# Designing an antibody against a SmpA/OmlA domain lipoprotein

The target is a lipoprotein SmpA/OmlA domain-containing protein from Oxalobacteraceae, possibly just one domain of it.

Target sequence: MINRRWLTIAALAALLLSGCATRAPEPGTSVAEARFDALVVPGRTTRAELLAAFGPTKTVRFDSGMEAWLYTTPAAGGRHTELVLLLGRDGIVTKMRKRPPYPTDPRGD

The site spans strand residues within T59–L70, E82–L86 and T94–R99, together with loop residues K58, D63, S64 and Y102–P106. The binder is an antibody Fv.

Starting design: VH: QVQLQESGPGLVKPSETLSLTCSVSGASISSFVLIWIRQPAGKGLEWIGRFLSQGSANYNPSLRSRVTMSVDTSKNQFSLKLTSVTAADTAVYYCARGDLTLLTGYGIDYWGQGTLVTVSS VL: DIQMTQSPATLSASVGDRVSITCRASQSIDNYVAWYQQKPGKAPKLLIYKVSLLASGVPSRFSGSGSGSEFTLTISSLQPDDFAIYYCQQDQHLEDTFGQGTKVEIK

Co-folded model of the target and the binder:
Amino acid sequence: MINRRWLTIAALAALLLSGCATRAPEPGTSVAEARFDALVVPGRTTRAELLAAFGPTKTVRFDSGMEAWLYTTPAAGGRHTELVLLLGRDGIVTKMRKRPPYPTDPRGD
Amino acid sequence: QVQLQESGPGLVKPSETLSLTCSVSGASISSFVLIWIRQPAGKGLEWIGRFLSQGSANYNPSLRSRVTMSVDTSKNQFSLKLTSVTAADTAVYYCARGDLTLLTGYGIDYWGQGTLVTVSS
Amino acid sequence: DIQMTQSPATLSASVGDRVSITCRASQSIDNYVAWYQQKPGKAPKLLIYKVSLLASGVPSRFSGSGSGSEFTLTISSLQPDDFAIYYCQQDQHLEDTFGQGTKVEIK
Repeated sequence: MINRRWLTIAALAALLLSGCATRAPEPGTSVAEARFDALVVPGRTTRAELLAAFGPTKTVRFDSGMEAWLYTTPAAGGRHTELVLLLGRDGIVTKMRKRPPYPTDPRGD
Repeated sequence: QVQLQESGPGLVKPSETLSLTCSVSGASISSFVLIWIRQPAGKGLEWIGRFLSQGSANYNPSLRSRVTMSVDTSKNQFSLKLTSVTAADTAVYYCARGDLTLLTGYGIDYWGQGTLVTVSS
Repeated sequence: DIQMTQSPATLSASVGDRVSITCRASQSIDNYVAWYQQKPGKAPKLLIYKVSLLASGVPSRFSGSGSGSEFTLTISSLQPDDFAIYYCQQDQHLEDTFGQGTKVEIK
């Protein structure tokens, strides 16, 4: 019998590939803000820890080799707060900022 | 090498929508922070907003209710819309990009030449 | 938001002078400060980023310093090409602001 933990990891990996394959992904991966705030410590939190806790999300890779990772968390009115992480080339979070929903944002759900 | 060029109507009537497009050559817009700045004649620079091609934009609070930015990665272009314009919106509009201007203070290293938009009856 | 206040508004100087321009933030900020030079009819040009790092191709007579809420651009020996308007910019949070500008003009 296949280990249930292994099947969960495989399912998460499949979701990763599906998210990365979309041409114009919608909002970044949704996460619980309390869990995000508890895990993310600038200067310490790693790429691997983010993937294990929250899974893949929208990314922007800069020419410098740094990356921006864009998670979301639900906000009022079917809108989202965007959780913006800057990762260094060493795969460690260097900064985090929260972008609240704006009146001109498209309504999500 | 990297070049940015603003395009759009130079004259816009009051209460209408100002629409501008920035065409980028020599680099993919997916790799940079995308920025709009404006400057009224004889006045200082005013940051309008910044945008990641796959993320949400951040806007100047004083303009936030009237501004949207968007991107078309297939054309390597990004755009600005500013609704309900008045004479106060007359300015030179610049598109720009930065490698790491999001969260890092790396500055805005490439600017378009600027385009004058006049709001007049 | 964070306001950036430049001083002086205008600075009259001669070629060879050492000049300094100050930018004050309305609250303490980290090293997310840049400086730009703008000549008439031209787009701004990045001079300095992260308070003190020179952008590519910028002469070493330009320098930046500061921390907390006060930041300074210094030109150690003013050259004819340096008569322009200078702007500071903060990028501490998700909403940037520019200072109102300092015009450096010939005495």

H: and L: mark the antibody's heavy and light chains, each numbered sequentially; unprefixed residues belong to the target. Every structure and outcome here comes from prediction rather than measurement.

## Trial 1: H:S56→R

H:S56 lies in CDR-H2. Its contacts are unknown, because the starting design has no reliable pose.

The substitution scores far above the start and becomes the current lead. H:R56 packs against E82 and R99, hydrogen-bonds to E82 through the backbone and forms a salt bridge with D105, despite R99's positive charge nearby. A long side chain plausibly helps anchor the loop, though size and charge change together here.

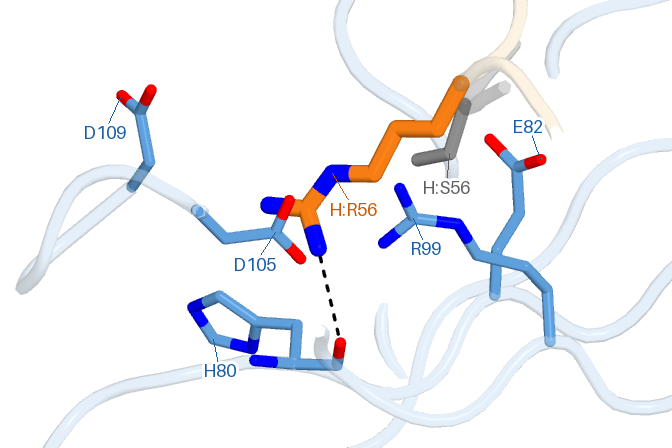
H:S56→R near E82, R99 and D105, with the old side chain gray, the new one orange and target residues blue. Only one of the repeated predictions is pictured each time, with dashes for its possible hydrogen bonds; the text counts only contacts that most of the models share.

## Trial 2: H:S31→V

In CDR-H1, H:S31 only grazes V60, R61, F62 and D63.

The calculation strongly disfavors valine, and the variant has no dependable pose. A branched, nonpolar group may suit this partly charged edge poorly, but such faint contacts leave the cause uncertain.

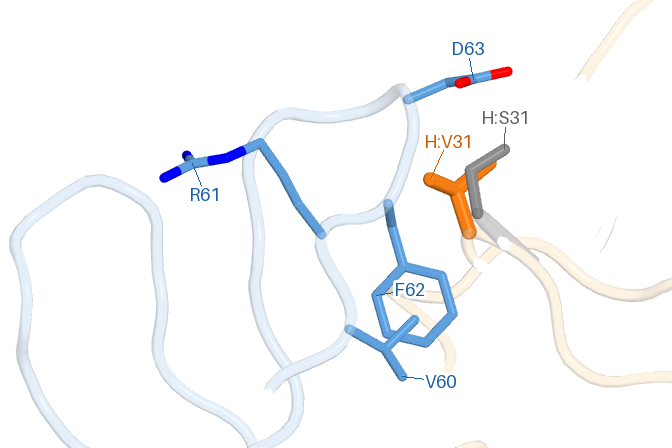
H:S31→V overlaid on the lead's pose, beside V60, R61, F62 and D63.

## Trial 3: H:L52→Y

H:L52, in CDR-H2, rests against the hydrophobic group of V60, F62 and L70.

Tyrosine scores far below the current lead, with no convincing docking arrangement. Its ring may be hard to accommodate as the loop sits in this particular design.

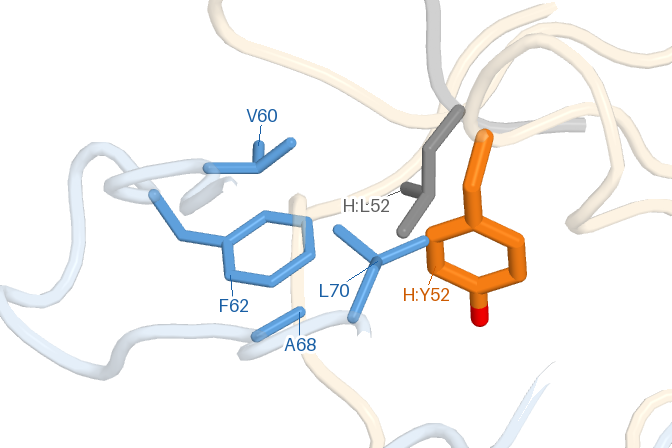
H:L52→Y overlaid on the lead's pose, near V60, F62, A68 and L70.

## Trial 4: H:S56→R background, L:L94→I

L:L94, in CDR-L3, lies against K98 and R99.

This substitution is expected to hurt. Isoleucine keeps only the R99 contact, and a salt bridge between H:R97 and D63 disappears. Branching closer to the backbone probably makes it less able to reach along these long basic side chains.

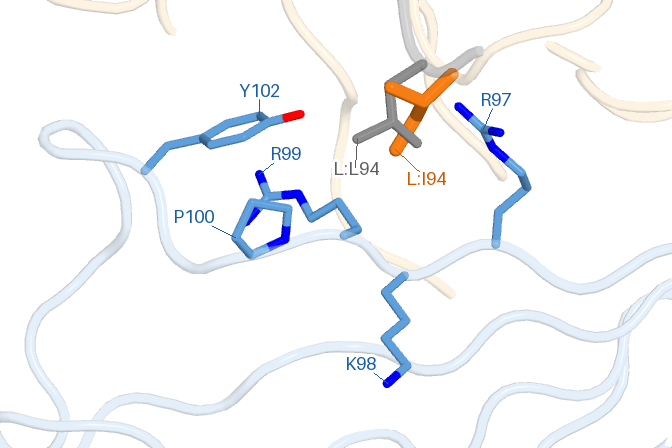
L:L94→I beside R97, K98 and R99.

## Trial 5: H:G98→D

H:G98, in CDR-H3, makes no persistent contact with the target.

Aspartate is heavily disfavored, and the prediction no longer settles on a pose. Target contacts cannot explain this; the loop may need glycine's small size or backbone freedom.

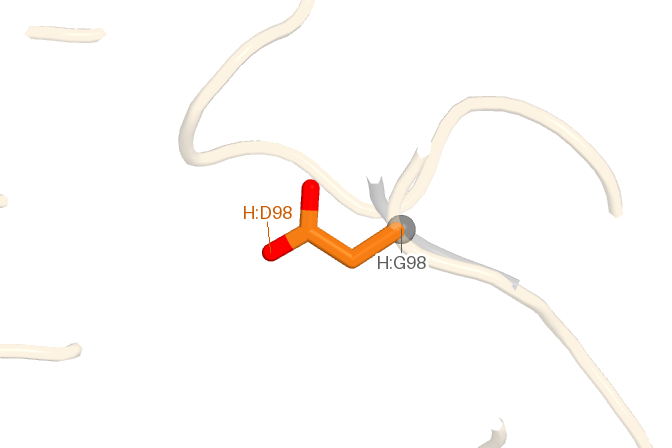
H:G98→D overlaid on the lead's pose, with no target residue close enough to draw.

## Trial 6: H:L52→Q

The current lead still has H:L52 packed against V60, F62 and L70.

Glutamine scores below it. The new residue merely brushes V60, F62, V84 and R97. Hydrogen bonds shift from H:Q54–K58 and H:Y59–Y102 to H:Q54–A68 and H:V67–T104, and the H:R97–D63 salt bridge is lost. A flexible, polar amide probably covers this hydrophobic surface less well than leucine.

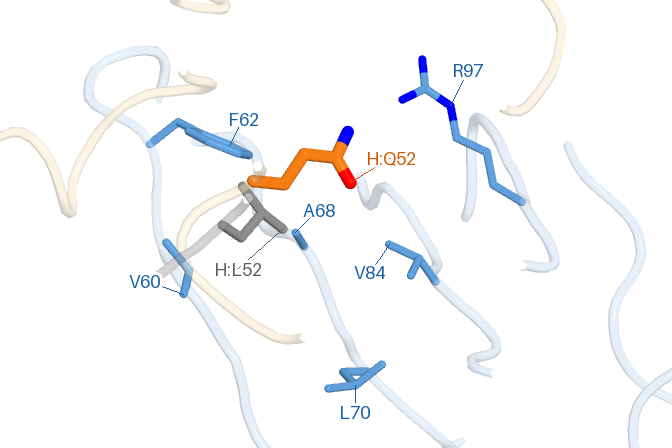
H:L52→Q near V60, F62, V84 and R97.

## Trial 7: L:D91→S

L:D91, in CDR-L3, makes a backbone hydrogen bond with R97.

The calculation places serine far below the current lead. It makes only glancing contact with R97, and H:L52 loses its packing on L70. Removing a negative charge beside the basic K95–R99 stretch may unsettle the wider interface.

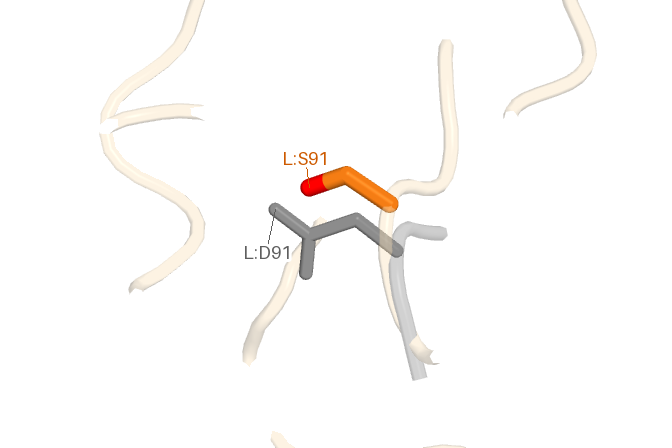
L:D91→S, with no target residue close enough to draw.

## Trial 8: H:Q54→V

H:Q54, in CDR-H2, packs on K58 and hydrogen-bonds to both K58 and T59 through backbone atoms.

Valine is favored, and this variant becomes the current lead. H:V54 packs on T59, V60 and L70, while H:S53 gains contact with V60. H:L52 leaves V60 and L70, and the H:R97–D63 salt bridge goes. Compact nonpolar packing appears to outweigh the lost polar interactions.

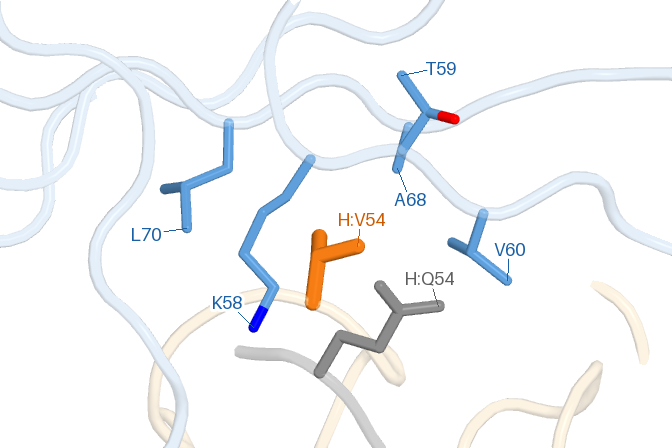
H:Q54→V among K58, T59, V60 and L70.

## Trial 9: H:R56→W

H:R56 now packs against E82, R99, D105 and D109, with a backbone hydrogen bond to E82 and a salt bridge to D109.

Tryptophan scores about level with the current lead, so arginine stays. The ring lies on L70, E82 and V84, while H:S53 loses its V60 contact. Broad packing can apparently stand in for the charged interactions.

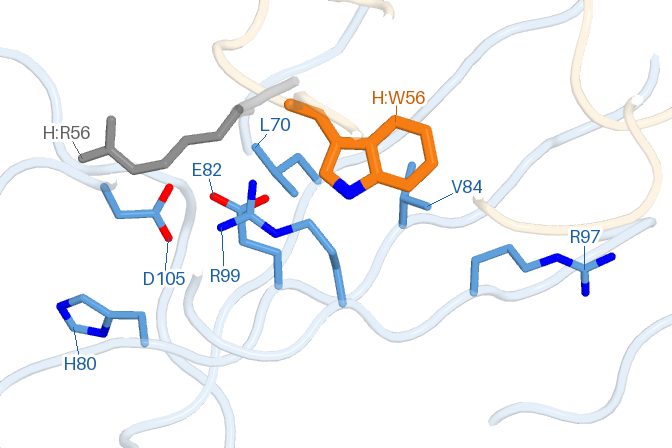
H:R56→W near L70, E82, V84 and R99.

## Trial 10: H:L52→Y

With H:V54 in place, H:L52 packs against A68.

The calculation finds little difference, and leucine is retained. Tyrosine packs on V84, L86 and R97 and hydrogen-bonds to R97. L:Y32 gains a hydrogen bond to the T94 backbone, while L:L94 loses its R97 contact. The contrast with trial 3 suggests that valine at H:54 repositions the loop enough to admit the ring.

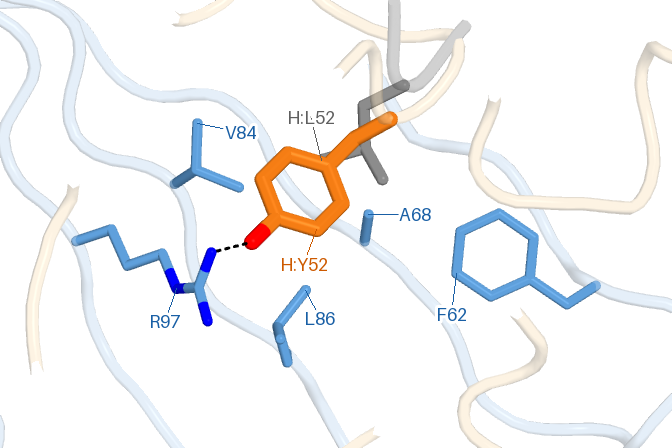
H:L52→Y near A68, V84, L86 and R97.

## Trial 11: H:R56→S

This substitution restores the original serine where arginine contacts E82, R99, D105 and D109.

The variant scores below the current lead and is set aside. Serine hydrogen-bonds to E82 and packs on R99, and L:Q92 gains a backbone hydrogen bond to K95, but the D105 and D109 contacts vanish. Since tryptophan is tolerated, lost reach and bulk seem a better explanation than lost charge alone.

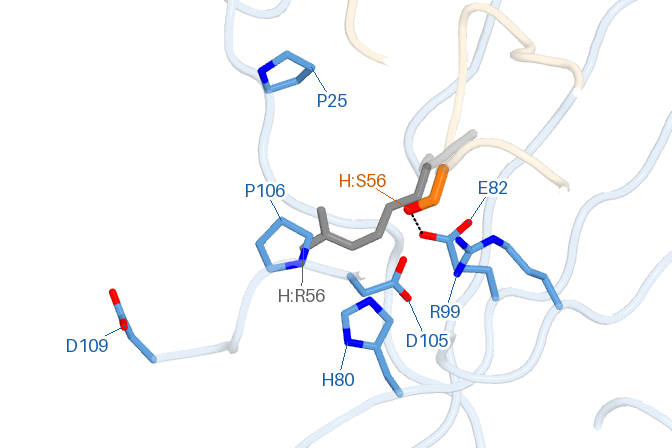
H:R56→S near E82, R99, D105 and D109.

## Trial 12: H:V54→A

H:V54 sits against T59, V60 and L70.

Alanine is expected to hurt. It only skims K58 and V60, and the H:R56–D109 salt bridge is lost. A methyl group is probably too small to fill this patch.

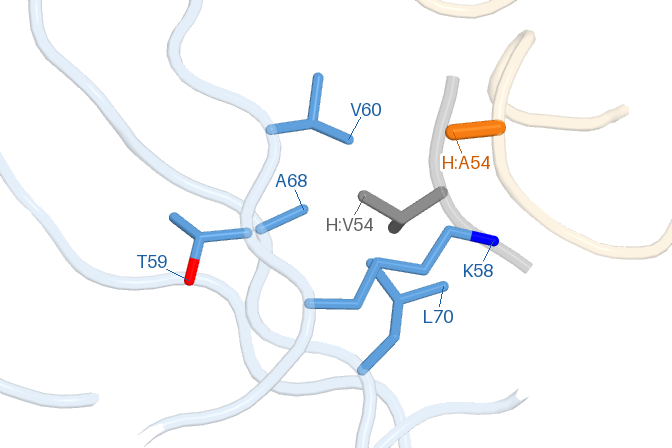
H:V54→A among K58, T59, V60 and L70.

## Trial 13: H:V54→T

Threonine swaps a hydroxyl for one methyl of the valine that contacts T59, V60 and L70.

The result scores far below the current lead. Threonine keeps those contacts and adds A68, although H:S53 loses V60. Contacts alone hardly explain so large a drop; burying a hydroxyl against nonpolar side chains is a plausible cost.

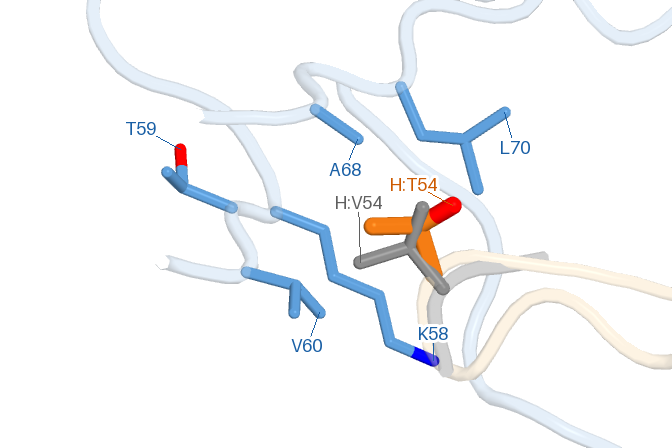
H:V54→T among T59, V60, A68 and L70.

## Trial 14: H:N58→F

H:N58, in CDR-H2, makes only slight contact with R99 and Y102.

The calculation favors phenylalanine, which is carried into the current lead. It packs on V84, R97 and R99, while H:R56 loses its salt bridge with D109. An aromatic ring likely suits both the valine and the arginines' hydrocarbon stems and flat charged ends.

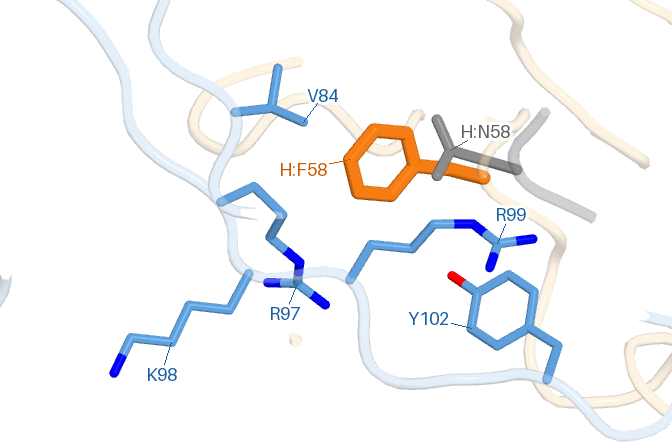
H:N58→F near V84, R97, R99 and Y102.

## Trial 15: H:T104→P

H:T104, in CDR-H3, rests on M66.

Proline leaves the prediction essentially unchanged, so threonine remains. It keeps M66 and adds S64, suggesting that threonine's hydroxyl matters little here.

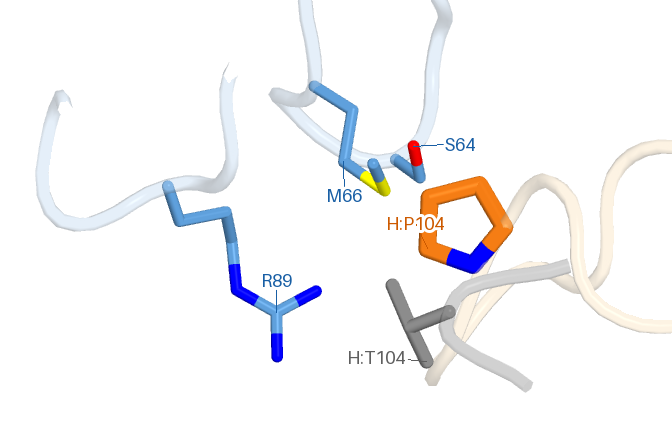
H:T104→P beside S64 and M66.

## The final design

The best design combines H:S56→R, H:Q54→V and H:N58→F, all in CDR-H2. It scores far above the start and has a confidently predicted interface.

Final sequence: VH: QVQLQESGPGLVKPSETLSLTCSVSGASISSFVLIWIRQPAGKGLEWIGRFLSVGRAFYNPSLRSRVTMSVDTSKNQFSLKLTSVTAADTAVYYCARGDLTLLTGYGIDYWGQGTLVTVSS VL: DIQMTQSPATLSASVGDRVSITCRASQSIDNYVAWYQQKPGKAPKLLIYKVSLLASGVPSRFSGSGSGSEFTLTISSLQPDDFAIYYCQQDQHLEDTFGQGTKVEIK

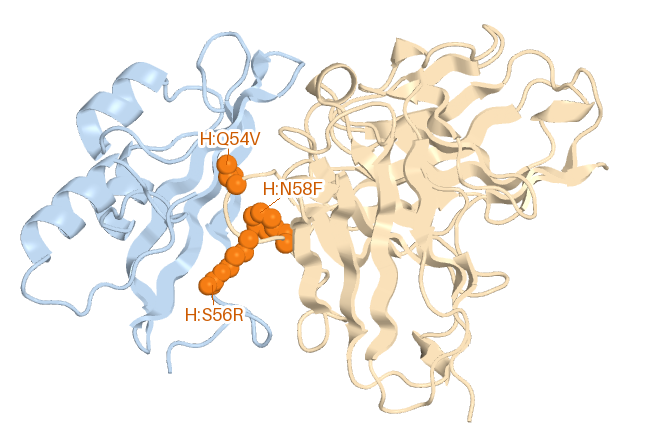
The final complex, with the target pale blue, the binder pale orange and the substituted side chains as orange spheres.

## What this target wants

The predictions favor a CDR-H2 that covers the strands with well-fitted side chains. H:54 prefers a compact, nonpolar valine against T59, V60, A68 and L70. H:58 favors an aromatic ring over V84, R97 and R99. H:56 does best with a large residue near E82: arginine, which pairs with D105 in the final model, or tryptophan. Leucine suits H:52, where tolerance of tyrosine depends on the surrounding loop.

In the final model, the light chain complements the basic strand. L:D91 pairs with K95, L:D1 and L:E95 pair with R97, and L:L94 packs across V84, L86, K95 and R97. Of these, only L:D91 and L:L94 are tested, and both are favored over their replacements.

The calculations argue against alanine or polar residues at H:54, serine at H:56 and glutamine at H:52. They also favor preserving H:S31 and H:G98, even though these make little or no direct contact with the target.